# Editing a minibinder against a PABC domain-containing protein

The target was a PABC domain-containing protein from Mesangiospermae.

Target sequence: MLIISSLGNKLIFQCLMLGESLYPLVDQLEHESAAKVTGMLLEMDQTEVLHLLESPEALKAKVAEAMDVLRTVAQQQQAGTATDQLASLSLNDGIIS

Starting binder: QLEFFFYRQDELASIAESRGASSSGIERVRSEALARLERLLKIFPNLSESRYADLLDMMTSMFRKALILLIEAEEEEEEEEENN

Predicted starting complex, target first:
């Protein structure tokens, strides 16, 4: 009982701790996108995220990967035909729904 | 932005309660999430509106994940007590 409750508490509050600990570190690398990148990193297994807190090189690499994803999404949204592309995708998805 | 954050927390808490999470467990997670947000805001007191909104979205996602883990942990405790 106590062992399971203690382990359960650790897992529950570890996800909150990881976000709070990562955000200041990511901010030093990517000031403007710190929260978005941190949120993306938190999608990984908590064990991997713990490693990022202890390895600046691993963190820098993962932040760079996340920024590449964010840049790709931003480029798709900045395309002048993005509205027409979304309408086409919505028509395909909406017909099935 | 902060009022929508609390509204979303209330929604997530209500869903967790309907899924069997205890009120005391939910309040512990909510209090911890808020304390961590407050510590971040003390470190970063001059966030732009867009960065503040992004931070609140990050905290909401963290709160949601913590509530899912709470539900799973409390379900596991219930099963063990019934087997005793």

All structures and binding outcomes here were computed, and none was measured in an assay.

## Around the target's Tyr23 and Glu20

Step 1. R51E/L55Y was likely a large setback against the reference (the best design so far, here the starting binder). On binder helix 3, Arg51 had formed a salt bridge with target Asp27 and hydrogen bonds to Tyr23 and His31. Glu51 kept only a hydrogen bond to His31, while Tyr55 retained leucine's contact with target Tyr23 and added Ala35. Reversing the charge near Asp27 plausibly contributed.

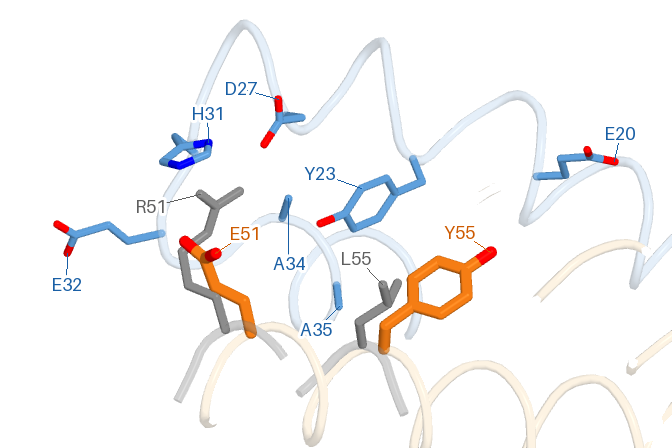
R51E/L55Y by target Tyr23, Asp27, His31 and Ala35, with old side chains gray, new ones orange and target residues blue. Dashes in these pictures mark polar contacts in a single prediction; the text follows the consensus of the predictions, so the two can differ.

Step 2. Grafting S14R/R36V onto the reference improved its predicted grip, and both edits were carried forward. Binder position 14, on helix 1, had no lasting target contact either way. On helix 2, Arg36 had lain against target Leu16, Met17 and Glu20, forming a salt bridge with the last; Val36 touched only Glu20. Binder Leu70 gained target Ile4, but other contacts were lost, leaving the improvement unexplained.

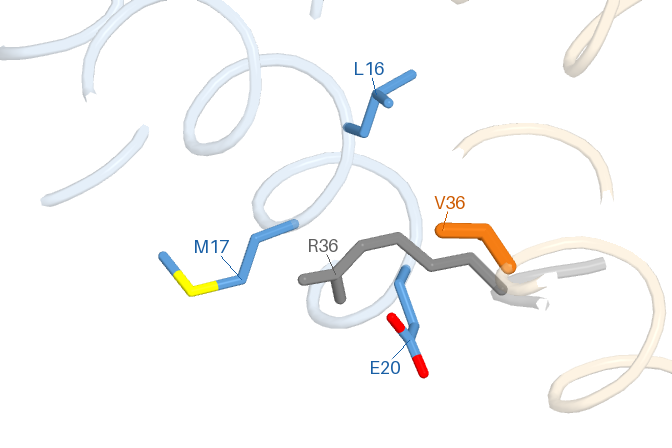
R36V beside target Leu16, Met17 and Glu20.

Step 3. G25Y/R39K made a looser predicted partner than the reference. On binder helix 2, Tyr25 reached target Ile4, which glycine had not. Lys39 preserved arginine's salt bridge to target Glu20 but not its packing there, and binder Lys65 lost its salt bridge to target Glu43. Those losses may have outweighed the new contacts.

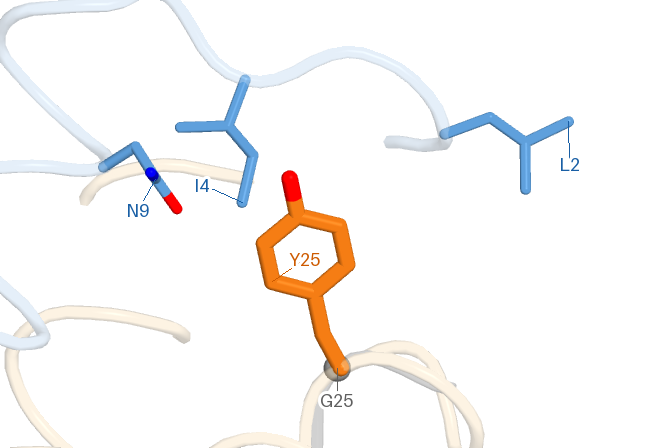
G25Y near target Leu2, Ile4 and Asn9.

## The target's His31 loop and nearby helices

Step 4. R51A/E74D was predicted to give a poorer binder than the reference. Ala51, unable to form side-chain hydrogen bonds, lost all of arginine's target contacts. Farther along binder helix 3, Glu74 had grazed target Ile3 and Ile4, whereas the shorter Asp74 made no lasting contact. Binder Leu70 and Glu77 also let go of Ile4, so either end of the interface could have been responsible.

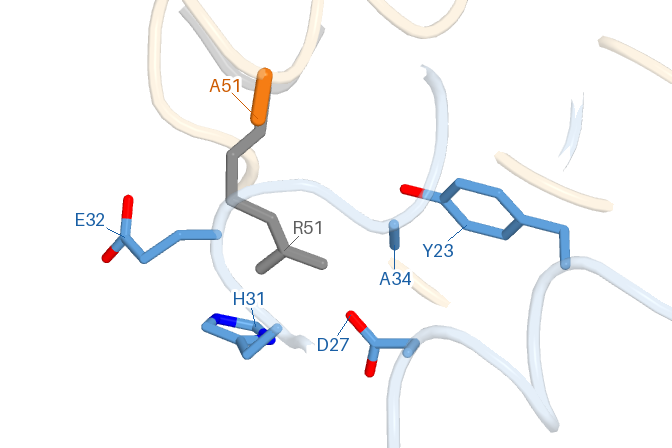
R51A facing target Tyr23, Asp27 and His31.

Step 5. The R51H/D54Q change badly hurt predicted binding. His51 reproduced none of arginine's contacts, Gln54 gave up aspartate's contact with target Lys36, and the binder shifted position. Histidine is shorter than arginine and mostly uncharged, and glutamine lacks the negative charge that would complement a lysine, so both could have loosened this edge.

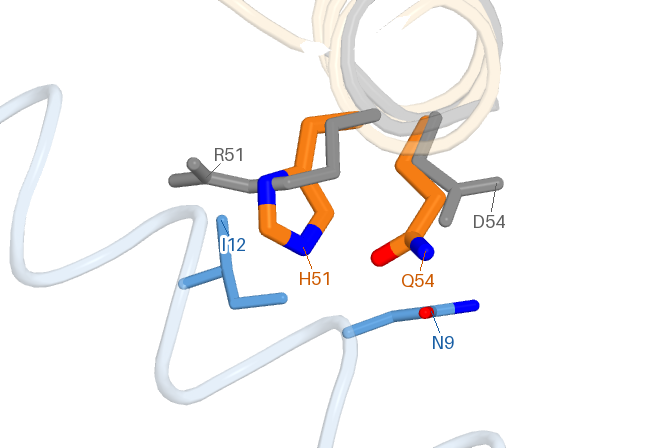
R51H/D54Q with target Asn9 and Ile12, the old binder overlaid on the new pose.

Step 6. With M58Y/E74K in place, the modelled target was engaged far worse than by the reference. Binder Met58, on helix 3, had nestled against target Tyr23, Ala35 and Thr38. Tyr58 kept these, reached Leu42 and hydrogen-bonded to the Gly19 backbone, while Lys74 lost glutamate's light contacts. Binder Arg51 and Asp54 lost their packing against target Glu32 and Lys36, respectively. The rigid ring may have displaced its neighbours, though its effect was not isolated.

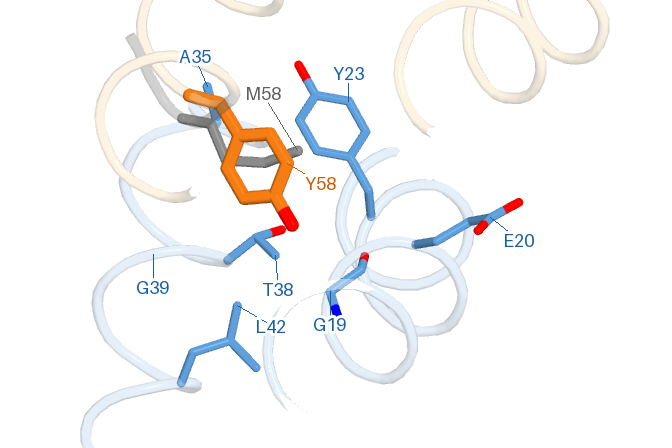
M58Y among target Gly19, Tyr23, Ala35, Thr38 and Leu42.

Step 7. R51H/L69A was likely a major setback. The variant could not be placed reliably on the target, so its contacts were unknown. Besides Arg51, it lacked the helix 3 leucine that had covered target Ile12 and Cys15, a nonpolar patch that alanine would probably fill poorly.

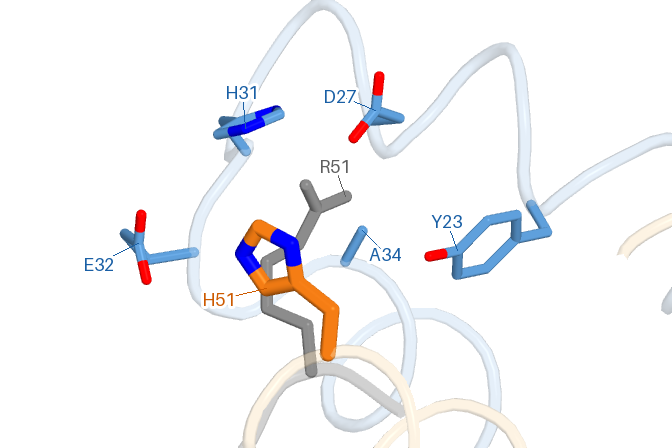
R51H near target Tyr23, Asp27 and His31, the variant overlaid on the earlier design's pose.

Step 8. Introducing G25V/R51F greatly loosened the predicted grip, and no dependable binding position emerged. Binder Gly25 had had no lasting target contact to lose. Phenylalanine could supply neither the charge nor the hydrogen bonds of Arg51, making it the more obvious suspect.

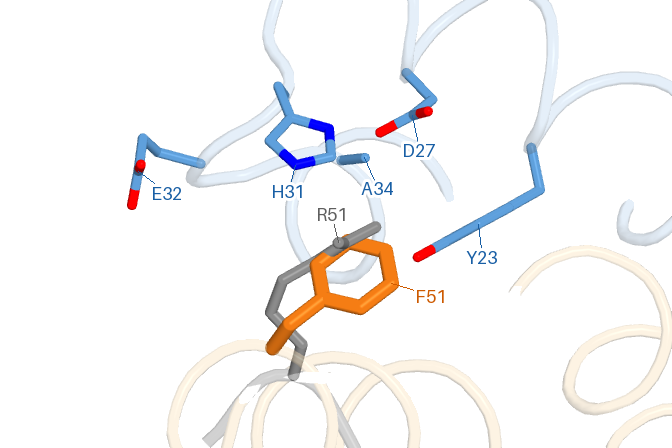
R51F by target Tyr23, Asp27 and His31.

Step 9. R51Y/L70V made a much looser predicted partner, again with uncertain placement. Tyrosine can hydrogen-bond but cannot form arginine's salt bridge to target Asp27. On binder helix 3, Leu70 had touched target Ile4 and Ile12, and valine may have been too short to span them.

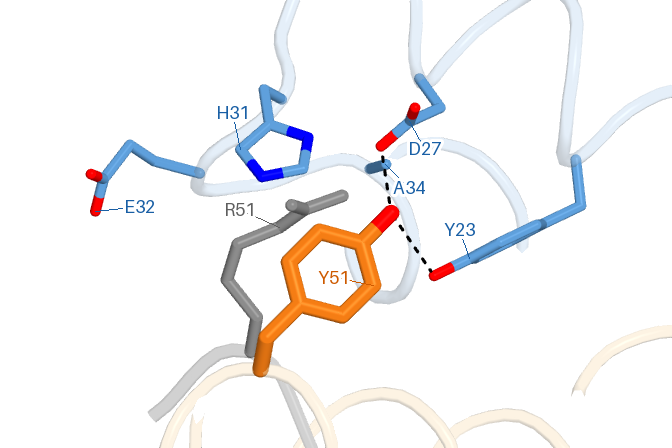
R51Y by target Tyr23, Asp27 and His31.

## The target's N-terminus and helical face

Step 10. A73N/E77D was predicted to give a poorer binder than the reference. Late in binder helix 3, Ala73 had brushed target Ile4 and Gly8; Asn73 brushed only Gly8. Glu77 had rested on Ile4 and hydrogen-bonded to the target's Ser5 backbone, whereas Asp77 held neither. Aspartate's shorter reach and the weaker helix preference of both new residues were possible causes.

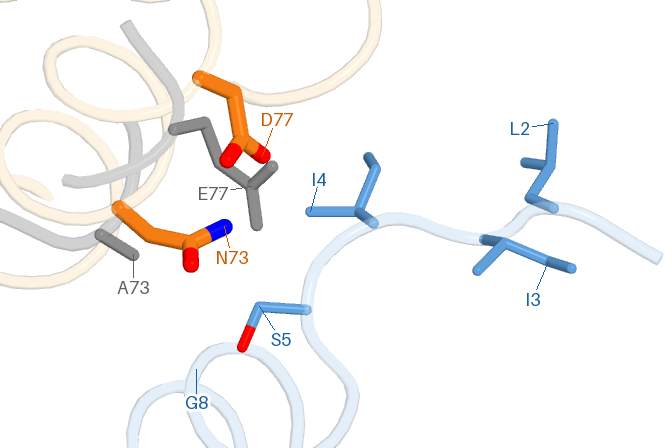
A73N/E77D along target Leu2, Ile3, Ile4, Ser5 and Gly8.

Step 11. The D54Q/A66M change sharply hurt predicted binding. Gln54 traded contact with target Lys36 for a hydrogen bond to the target's Glu32 backbone. On binder helix 3, Ala66 had touched target Leu16, and Met66 added Ile12 and Phe13, while binder Glu77 lost Ile4. The contacts did not explain so large a drop, though lost charge or crowding may have mattered.

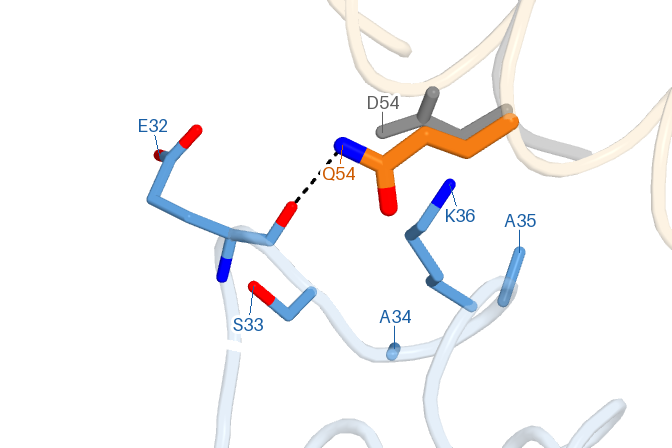
D54Q beside target Glu32, Ala35 and Lys36.

Step 12. With R51E/D54H in place, predicted engagement was far worse than the reference's, and the binder's position was unresolved. The edits removed both the positive charge near target Asp27 and the negative charge near Lys36, probably mismatching this polar edge.

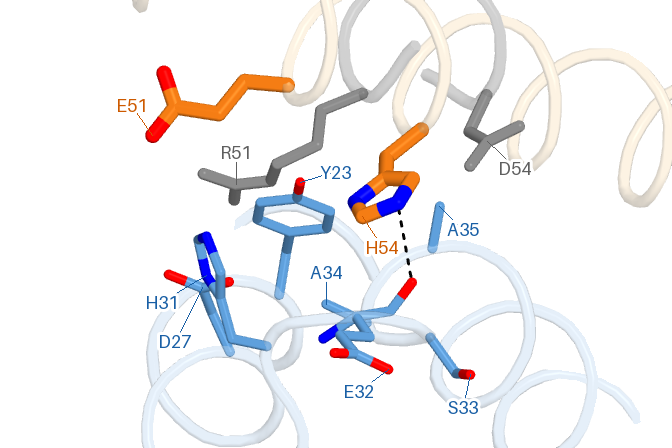
R51E/D54H near target Tyr23, Asp27, His31 and Glu32.

Step 13. L55V/M62F was likely a setback. Val55 still touched target Tyr23. In the middle of binder helix 3, Met62 had contacted target Leu16, Gly19 and Leu42; Phe62 swapped Leu16 for Thr38, and binder Lys65 lost its salt bridge to target Glu43. Flexible methionine may have fitted better than a ring, although valine's poorer helix preference could also have counted.

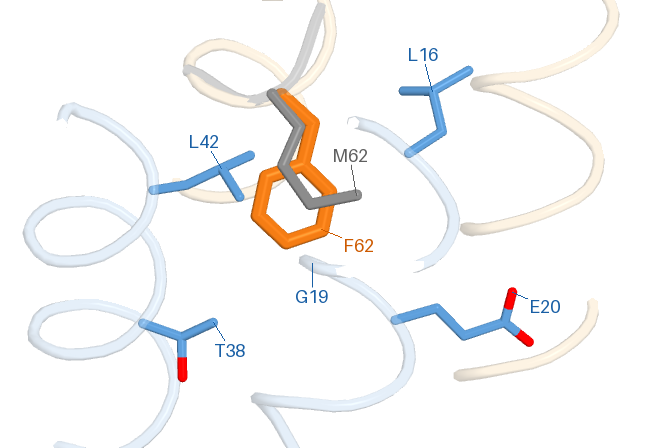
M62F among target Leu16, Gly19, Thr38 and Leu42, the old binder overlaid on the new pose.

## Around the target's Ile12 and Ile4

Step 14. Adding E32Q/L69I improved the predicted grip, and this variant became the reference. On binder helix 2, Glu32 had lain against target Phe13; Gln32 only skimmed Ile12, Phe13 and Leu16. Ile69 kept leucine's contacts with target Ile12 and Cys15 and added Leu11. Binder Val29 and Ala73 also settled against target Ile12 and Ile4, respectively. Better nonpolar packing and less charge beside this greasy patch could each have helped.

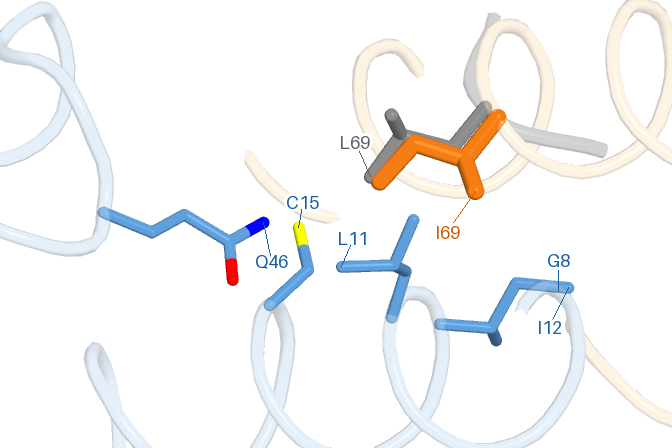
L69I against target Leu11, Ile12 and Cys15.

Step 15. A73S/E80L left the binder an essentially unchanged partner in the prediction and was not kept. Ser73 only grazed target Ile4 and Gly8, where alanine had sat firmly against Ile4. Binder Leu80 reached Ile4, which glutamate had not, perhaps compensating.

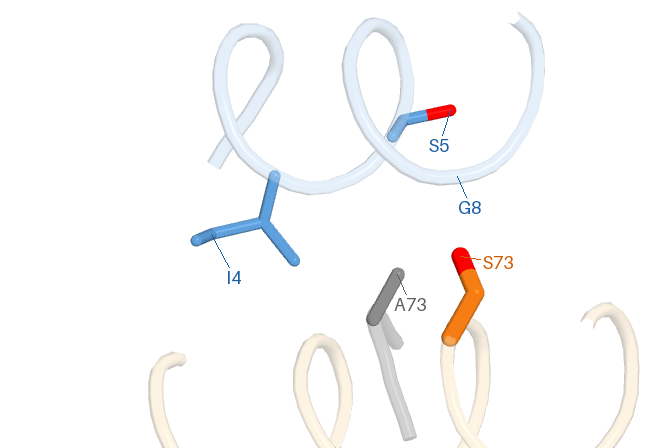
A73S near target Ile4, Ser5 and Gly8.

Step 16. S61G/A73S was likely on par with the reference and was also set aside. On binder helix 3, Gly61 lost serine's faint contact with target Glu43, and Ser73 merely brushed target Gly8. Binder Glu77 released target Ile4 and Ser5 without evident cost, suggesting that those contacts were dispensable here.

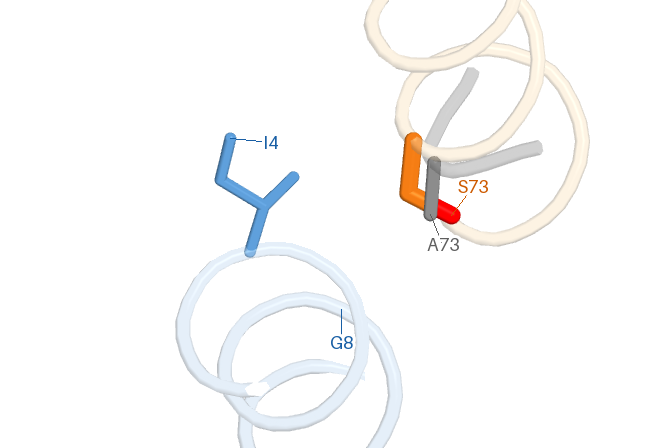
A73S near target Ile4 and Gly8.

## What the target wants from a binder

The best design was that of step 14, carrying S14R/E32Q/R36V/L69I. It had a confidently modelled interface and was predicted to bind better than the start.

Final binder: QLEFFFYRQDELARIAESRGASSSGIERVRSQALAVLERLLKIFPNLSESRYADLLDMMTSMFRKALIILIEAEEEEEEEEENN

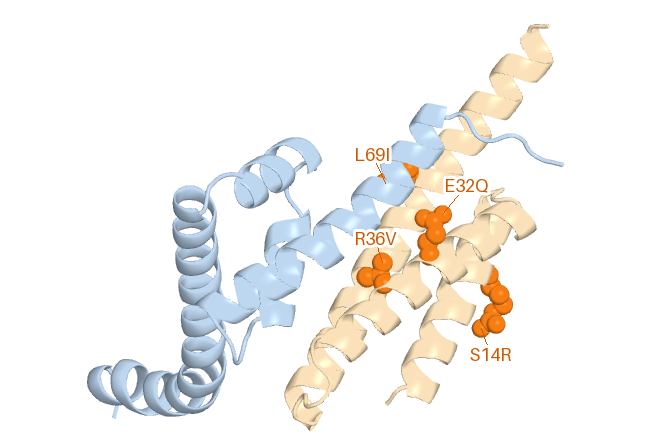
The whole final complex, with the target pale blue, the binder pale orange and side chains that differ from the start as orange spheres.

Every step paired two edits, so preferences at single positions remained inferences. The predictions most consistently favored binder Arg51, long and positive, facing target Tyr23, Asp27 and His31: every variant replacing it fared worse. They likewise favored keeping binder Asp54 near target Lys36, and the salt bridges from binder Arg39 to target Glu20 and binder Lys65 to target Glu43.

Along binder helix 3, they favored aliphatic side chains: Leu55, Met58 and Met62 over the target surface spanning Leu16, Tyr23 and Leu42, a small Ala66 against Leu16, and Ile69 and Leu70 by Ile12. Binder Phe44, never edited, covered target Tyr23, Pro24 and Asp27. On helix 2, Gln32 and Val36 came with the predicted gains, while position 73 on helix 3 tolerated serine.

The predictions argued against rings at binder positions 55, 58 and 62, extra bulk at 66, and shorter side chains at 69, 70, 74 and 77. Added contacts alone were a poor guide to predicted binding.